The target was the RQC P-site tRNA stabilizing factor from a Clostridiales bacterium; the sequence used may be a single domain of the protein.

Target sequence: MRIDKFLKVSRIIKRRTIANEAADNGRISVNGKVVKPSYDIKINDIVEIKFGDQTSKFKITAIPTKQSVRTDEVAEMID

The binder was an antibody Fv, numbered sequentially along each chain. Its residues are always labelled heavy or light, and unlabelled residues belong to the target.

Starting binder: VH: QVQLVQSGAELKKPGSSVKVSCKASGYDYVLLMTNWVKQAPGQGLEWIGRININNGKTHYNQDFKDKATLTVDKSTNTAYMELSSLRSEDTAVYYCARSDIIAIDDWGQGTLVTVSS VL: DIQMTQSPSTLSASVGDRVTITCKASENTKSFLSWYQQKPGKAPKLLIYGASNLDTGVPSRFSGSGSGTDFTLTISSLQPDDFATYYCGQRSNNPFTFGQGTKVEVK

Folding the sequences together gives this model.
Amino acid sequence: MRIDKFLKVSRIIKRRTIANEAADNGRISVNGKVVKPSYDIKINDIVEIKFGDQTSKFKITAIPTKQSVRTDEVAEMID
Amino acid sequence: QVQLVQSGAELKKPGSSVKVSCKASGYDYVLLMTNWVKQAPGQGLEWIGRININNGKTHYNQDFKDKATLTVDKSTNTAYMELSSLRSEDTAVYYCARSDIIAIDDWGQGTLVTVSS
Amino acid sequence: DIQMTQSPSTLSASVGDRVTITCKASENTKSFLSWYQQKPGKAPKLLIYGASNLDTGVPSRFSGSGSGTDFTLTISSLQPDDFATYYCGQRSNNPFTFGQGTKVEVK
């Protein structure tokens, strides 16, 4: 699953387009490395999203099997 | 369908405390980052802080750091805000609101806290 | 803290008018600015996020523009349902801050 889709399906971001723009502008890092919107997520990936001076950090704990899931089913928010 | 439901209005005496609850209802709705916002009568919006429902970590507006305490009960998908040492200027409507990384988007109906002698 | 200043504080308008509300930030918000509508006794409602993106279900007569420090909310043709108070809010930096509000009232 692409990370931009994951962010929408997990309800971390309302719209996939905004997740895509964040990745295109180098705002999304996985395991310390900036990724493209098309990055294929893996369980235990540590994701960091920078948003202004804000940072959100979470661990992927499962890969979604539905079009919409609870965030706590698939992610553990760290910060 | 999915909504944030806050506890009811409170009438309090100066020096007391109050605890406001904010429960998410709906199968797939989680109070991820839950924000609290104050609106005094006839006034604008003032951000109090936010809490991560998964781990209980908080970020406070410095103006509220000694006034508000944010907590969560993950098992009930409920966030709480406790206001201590209540004074008349704490009279306001208090909102809980969920945020994504872009905006504060989903708001509870508000809880009126009135502090009077 | 990023201060948000709205103009005007109060605006009198008639149905059908084009309404423009401005919001100026004391620092670059990197376009992490939202617009909210609030009616008396109701919670704020998100209209615009990321400066220019309409939230789901918001009528197309609402639009947002601007970037950095200078932002505009426009209502192309005011409707009776649009008489309300409007707030801008930024979440680029902690603490999250809001403009003081713009009341749009019947002329």

The site included a basic loop (R11 to R15), a helix (T17 to N25), strand and loop residues from I49 to S56, and a C-terminal stretch (R70 to D79). All structures and binding effects described here were computed, and none was measured. Each design was built on, and compared with, the parent sequence, meaning the best one up to that point.

## Heavy L32Y

Heavy L32Y made no appreciable difference in silico, and the parent sequence stayed. The CDR-H1 leucine had packed against M77, whereas the tyrosine lay against K14 in a different pose. One packing arrangement may simply have been traded for a comparable one.

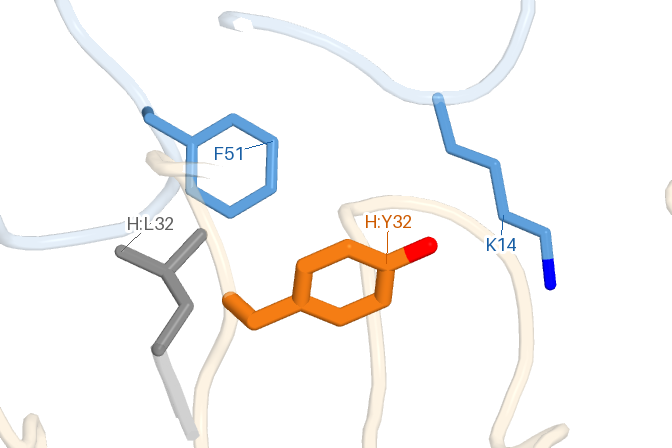
Heavy L32Y near K14 and F51, with the old binder laid onto the new pose, the old side chain gray, the new one orange and target residues blue. Here and below, any dashes link polar atoms that lie close in one sampled model; the text counts only contacts that most of the models share.

## Heavy V30A + heavy D105E + light F32R

Heavy V30A + heavy D105E + light F32R underperformed in silico and was dropped. Heavy V30 had only grazed T71 and D72, heavy D105 had formed a salt bridge with K14, and light F32 had packed against R27, F51 and G52. An arginine beside R27 could be repelled, but with no reliable pose for this design, the cause remained open.

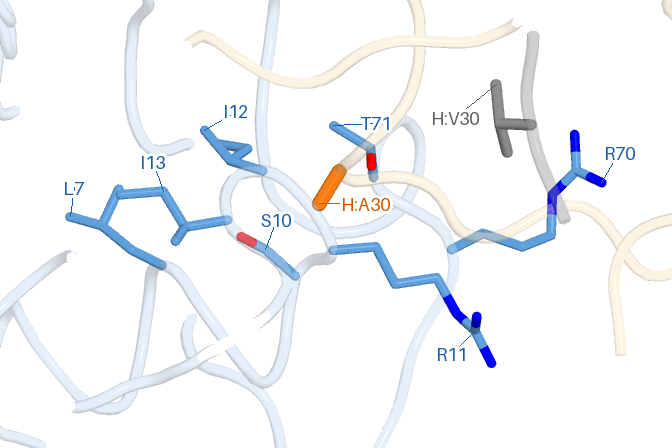
Heavy V30A laid onto the earlier design's pose, near target residues including R11, R70 and T71.

## Heavy N54Y + light N93S

Heavy N54Y + light N93S was expected to help and became the parent sequence. In CDR-H2, the tyrosine packed against M77, which the asparagine had hardly reached. In CDR-L3, the serine still lay against D53 but lacked the asparagine's hydrogen bond. Covering the methionine with a ring was a plausible benefit, though neither substitution was tested alone.

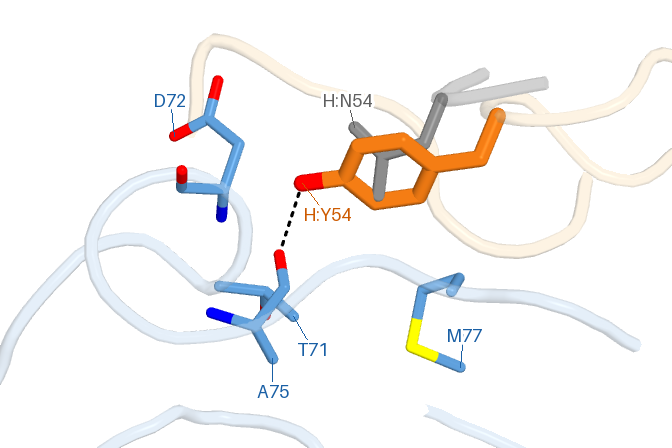
Heavy N54Y with T71, D72, A75 and M77.

## Light F96W

With light F96W, the design performed about like the parent sequence in silico and was not kept. The CDR-L3 phenylalanine had packed against Q54, while the larger tryptophan only brushed it. Elsewhere, heavy K57 gained a salt bridge with D79.

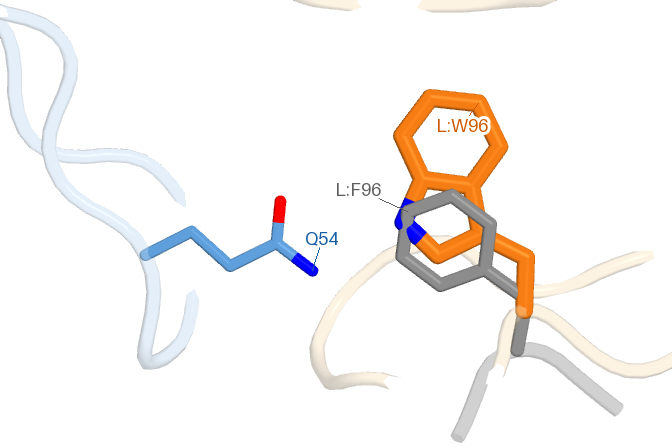
Light F96W beside Q54.

## Light F96I

Light F96I was expected neither to help nor to hurt, so the phenylalanine remained. The isoleucine made no lasting target contact, and the heavy K57 bridge to D79 appeared again. Together, these two designs suggested that packing on Q54 from this position contributed little.

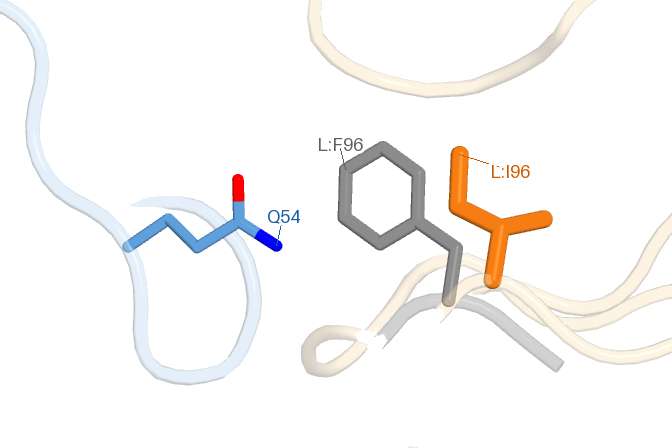
Light F96I beside Q54.

## Light K30G

Light K30G outperformed the parent sequence by a wide margin in silico and replaced it. In that parent, the CDR-L1 lysine only skimmed G52, and the glycine had no stable contact at all.

The main changes lay elsewhere. Heavy Y54 gained packing on T71, and heavy D100 packed against I13 and hydrogen-bonded to the K14 backbone. Salt bridges from heavy D100 to R15 and heavy D106 to K14 disappeared. Removing a long side chain, or making the loop more flexible, may have let the Fv settle more closely.

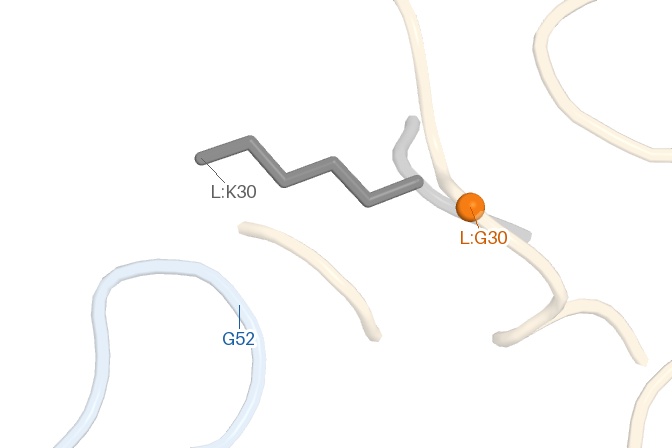
Light K30G near G52.

## Heavy V30T + heavy Y54N

Heavy V30T + heavy Y54N was expected to hurt badly and was discarded. Heavy V30 had packed against R11 and R70; the threonine hydrogen-bonded to T71 instead. Heavy Y54 had covered T71 and D72, while the asparagine lay against M77. Heavy I101 also lost its packing on I12, and light N94 its hydrogen bond to Q54. The more polar pair apparently could not replace the lost packing.

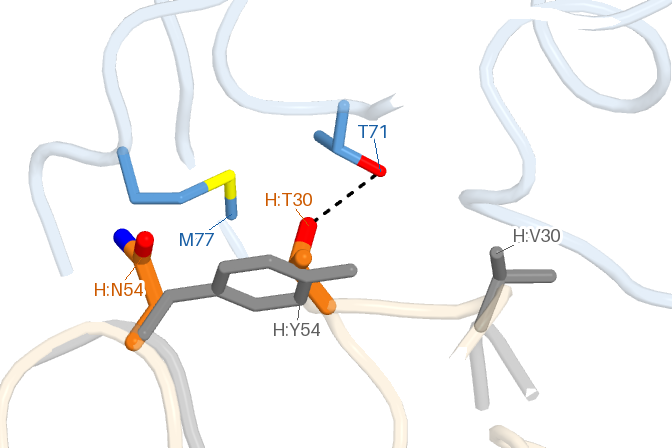
Heavy V30T + heavy Y54N near T71 and M77, with the old binder laid onto the new pose.

## Heavy N55M + light R91I + light S92N

In silico, heavy N55M + light R91I + light S92N underperformed, leaving the parent sequence in place. The methionine packed against D79, where the asparagine had only brushed M77. In CDR-L3, however, light R91 had packed against F51, with a backbone hydrogen bond to Q54, and light S92 had paired backbone to backbone with D53. Their replacements made only glancing contacts. The pose shifted and heavy D100 lost its packing on I13 and K14, perhaps because the light-chain anchor had loosened.

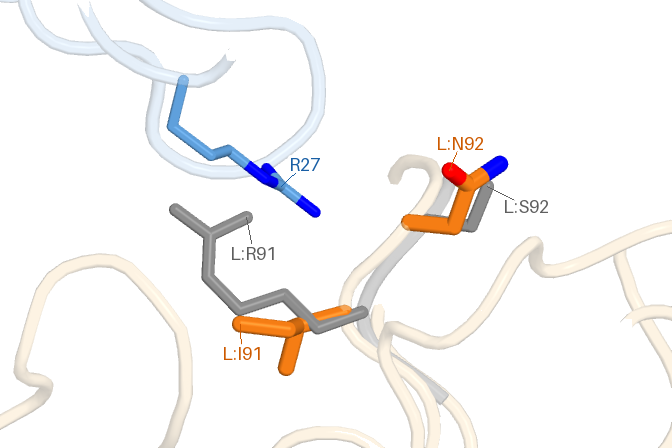
Light S92N + light R91I near R27, with the old binder laid onto the new pose.

## Heavy I102V + heavy D105P

Heavy I102V + heavy D105P, both in CDR-H3, underperformed severely in silico and was rejected. The shorter valine kept I18 but packed against F51 in place of I13. The aspartate had formed salt bridges with K14 and R15, whereas the proline scarcely met K14. Heavy D100 also lost its packing on I13 and K14. Lost charge pairing and a constrained backbone were likely costs, though the valine could have contributed.

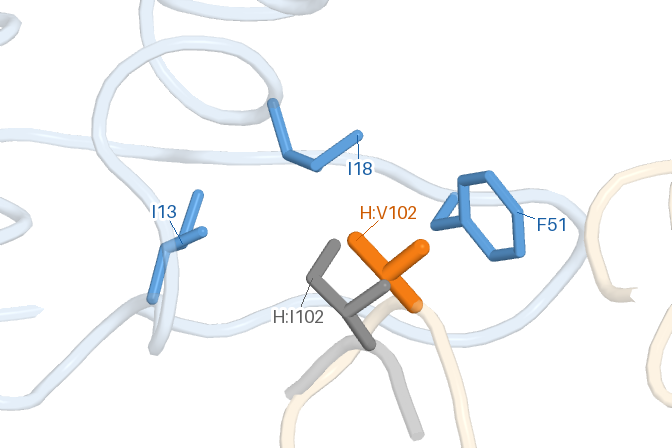
Heavy I102V with I13, I18 and F51.

## Heavy R50L + light Y49N

The pair heavy R50L + light Y49N was expected to hurt and was set aside. Leucine could not reproduce the hydrogen bond from heavy R50 to Q54. The framework residue light Y49 had packed against R15 and I18, which the smaller asparagine barely reached. The pose moved, and light R91 and light S92 lost their backbone hydrogen bonds to Q54 and D53. Either substitution could have been responsible.

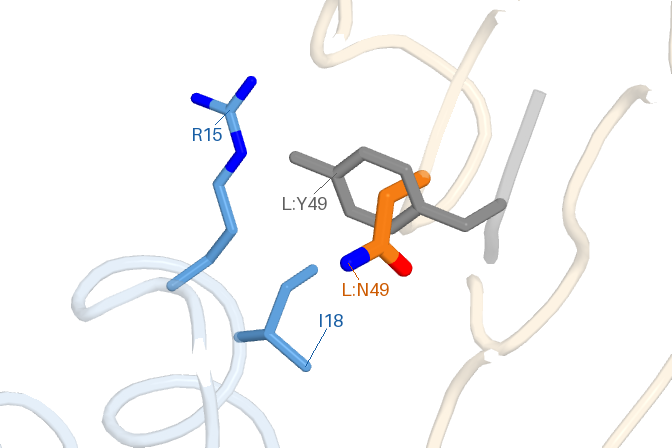
Light Y49N with R15 and I18.

## Heavy Y54N + heavy N55S

Heavy Y54N + heavy N55S greatly underperformed the parent sequence in silico and went no further. Neither new residue held a target contact, so the packing on T71 and D72 and a faint touch on M77 were lost. In the shifted pose, heavy I101 also lost its backbone hydrogen bond with I12. Both designs that removed heavy Y54 had now fared poorly, suggesting a role for its ring, although each carried another substitution.

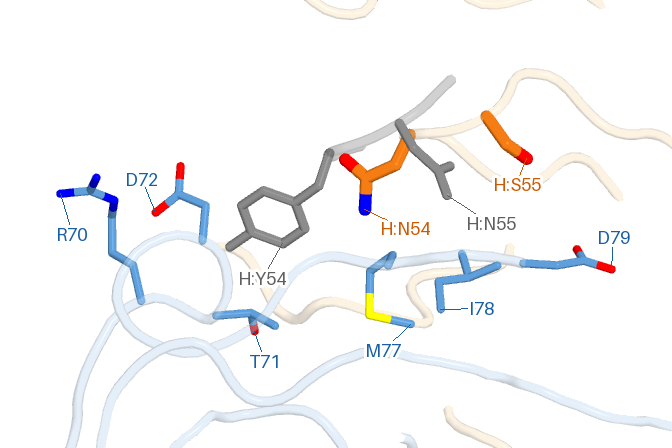
Heavy Y54N + heavy N55S near target residues including T71, D72 and M77.

## Heavy V30D + light F32I

Heavy V30D + light F32I was expected to hurt substantially and was not retained. The aspartate looked well matched: it kept the valine's packing on R70, formed a salt bridge with R11 and hydrogen-bonded to the T71 backbone. The isoleucine kept F51 but lost R27 and G52, and heavy I101 lost its hold on I12. The new polar contacts may have been too little to offset these losses.

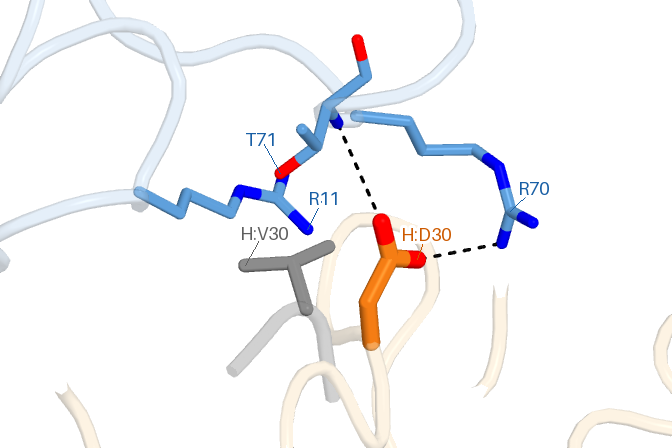
Heavy V30D with R11, R70 and T71.

## Heavy I101R

On its own, heavy I101R underperformed drastically in silico, and the isoleucine stayed. That CDR-H3 residue had packed against I12, I13, I49 and S56 while pairing its backbone with I12. The arginine design gave no dependable pose. A long, charged side chain was probably a poor fit for this largely hydrophobic pocket.

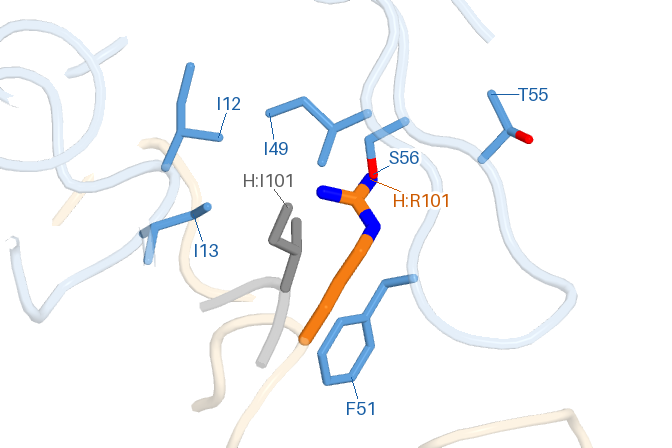
Heavy I101R laid onto the earlier design's pose, near target residues including I12, I13, I49 and S56.

## Heavy N52S + light Y49F

For heavy N52S + light Y49F, the expectation was that it would hurt considerably, and the parent sequence stood. The CDR-H2 serine lost only a marginal contact with M77, and the phenylalanine packed against R15 and I18 as the tyrosine had. Farther away, heavy D100 lost its packing on K14 and heavy I101 came off I12. The local contacts did not explain so large an effect.

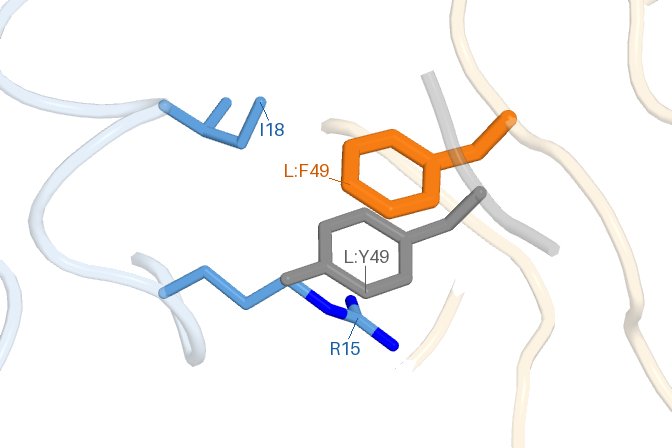
Light Y49F with R15 and I18.

## Heavy R50P + light F32H

Heavy R50P + light F32H strongly underperformed in silico and was abandoned. The proline lost the hydrogen bond to Q54 and may have distorted the base of CDR-H2. The histidine hydrogen-bonded to R27, replacing the phenylalanine's packing on R27, F51 and G52. As the pose shifted, heavy Y54 came away from T71 and D72. Every replacement of light F32 had accompanied a decline, though none was tested alone.

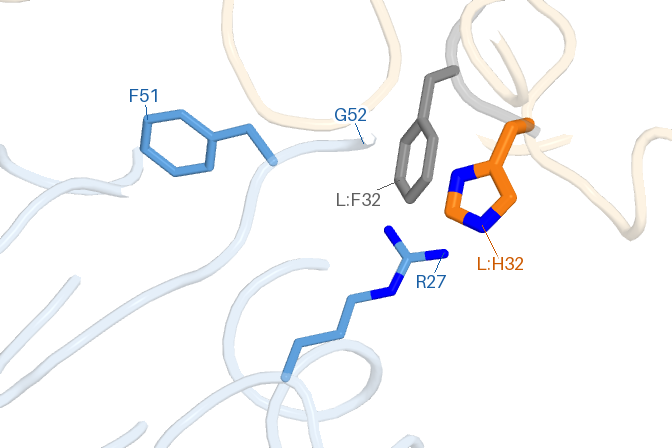
Light F32H with R27, F51 and G52.

## Heavy I101L + light N53Y

Heavy I101L + light N53Y outperformed the parent sequence in silico and took its place. The leucine preserved the backbone pairing with I12 and the packing on I12, I13 and S56, exchanging I49 for F51. In CDR-L2, the asparagine had only grazed I18, while the tyrosine packed along T17, I18 and E21 and hydrogen-bonded to E21. The gain may have come from covering the helix while keeping the pocket filled.

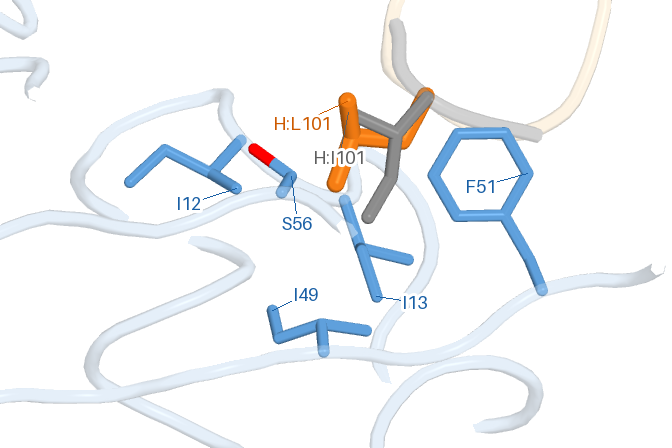
Heavy I101L with I12, I13, I49, F51 and S56.

## Heavy Y29W + heavy L31Y + heavy L101F

Heavy Y29W + heavy L31Y + heavy L101F was expected to hurt markedly and was not adopted. Heavy W29, like the tyrosine before it, only brushed the target, and heavy Y31 lost the leucine's packing on R11 and K14. Heavy F101 kept F51 and S56 but left I12 and I13, and its backbone bonded to Q54 instead of I12. The ring may have been too bulky for the pocket, although the CDR-H1 substitutions could share the blame.

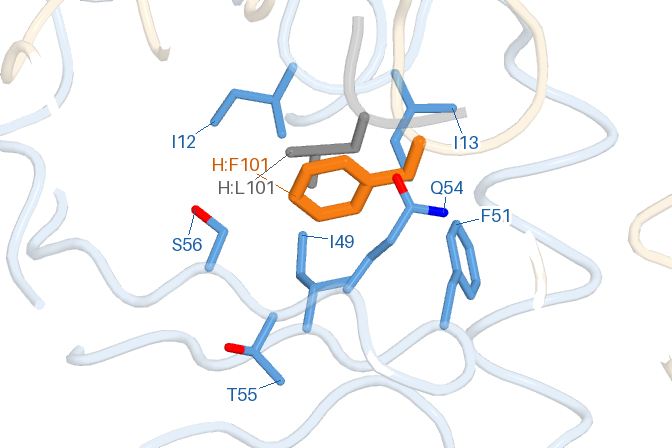
Heavy L101F among target residues including I12, I13, F51, Q54 and S56.

## Heavy L31D + heavy A103I + light D55E

Heavy L31D + heavy A103I + light D55E was expected to help and was carried forward. Heavy D31 formed salt bridges with R11 and K14, where the leucine had only packed. Heavy I103 lay against R15, which the alanine had hardly reached, and light E55 maintained the aspartate's salt bridge to R15. An unfavorable approach of heavy K74 to R70 also vanished, along with its bridge to D72. A closer match to the basic loop was the likely benefit, though the individual contributions were unresolved.

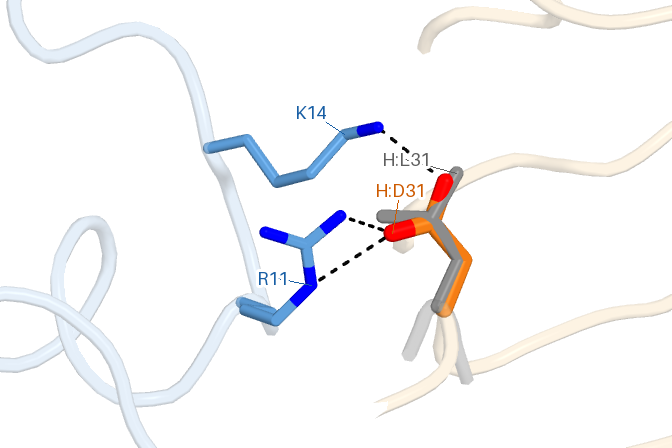
Heavy L31D with R11 and K14.

## The final design and the target's preferences

That design was the best overall. It far outperformed the starting binder in silico and had a confidently predicted interface. It carried heavy L31D + N54Y + I101L + A103I and light K30G + N53Y + D55E + N93S.

Final binder: VH: QVQLVQSGAELKKPGSSVKVSCKASGYDYVDLMTNWVKQAPGQGLEWIGRINIYNGKTHYNQDFKDKATLTVDKSTNTAYMELSSLRSEDTAVYYCARSDLIIIDDWGQGTLVTVSS VL: DIQMTQSPSTLSASVGDRVTITCKASENTGSFLSWYQQKPGKAPKLLIYGASYLETGVPSRFSGSGSGTDFTLTISSLQPDDFATYYCGQRSSNPFTFGQGTKVEVK

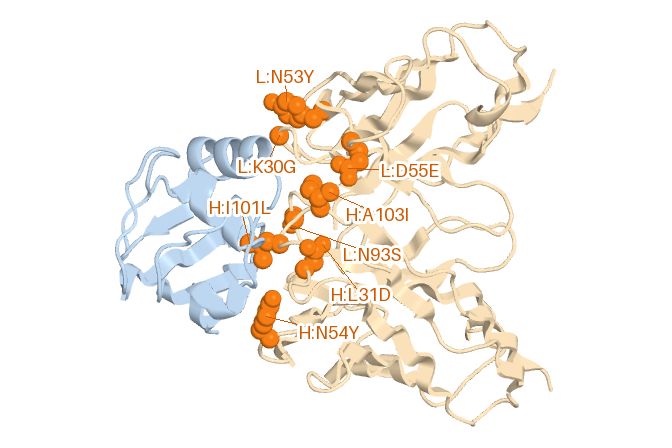
The whole final complex, with the target pale blue, the binder pale orange and side chains that differ from the start as orange spheres.

The predictions favored an interface centered on CDR-H3. Isoleucine or leucine at heavy 101 filled the pocket by I12 and paired with its backbone, while heavy I102 covered I13, I18 and F51 and heavy D100 lay along I12 to K14. Acidic side chains at heavy 31, heavy 105 and light 55 matched R11, K14 and R15, and heavy I103 packed against R15.

Around this core, the predictions favored aromatic rings: heavy Y54 on T71 and D72, light F32 on R27 and F51, light Y49 on R15 and I18, and light Y53 on T17 and E21. Glycine was strongly preferred to lysine at light 30, while heavy 32 and light 96 tolerated the replacements tried. Most of these preferences came from combined substitutions and remained inferences.

The clearest thing to avoid was arginine at heavy 101. The predictions also disfavored designs that put a ring there, introduced proline at heavy 50 or heavy 105, traded the surrounding aromatics for smaller or more polar residues, or loosened the hold of CDR-H3 on I12 to K14.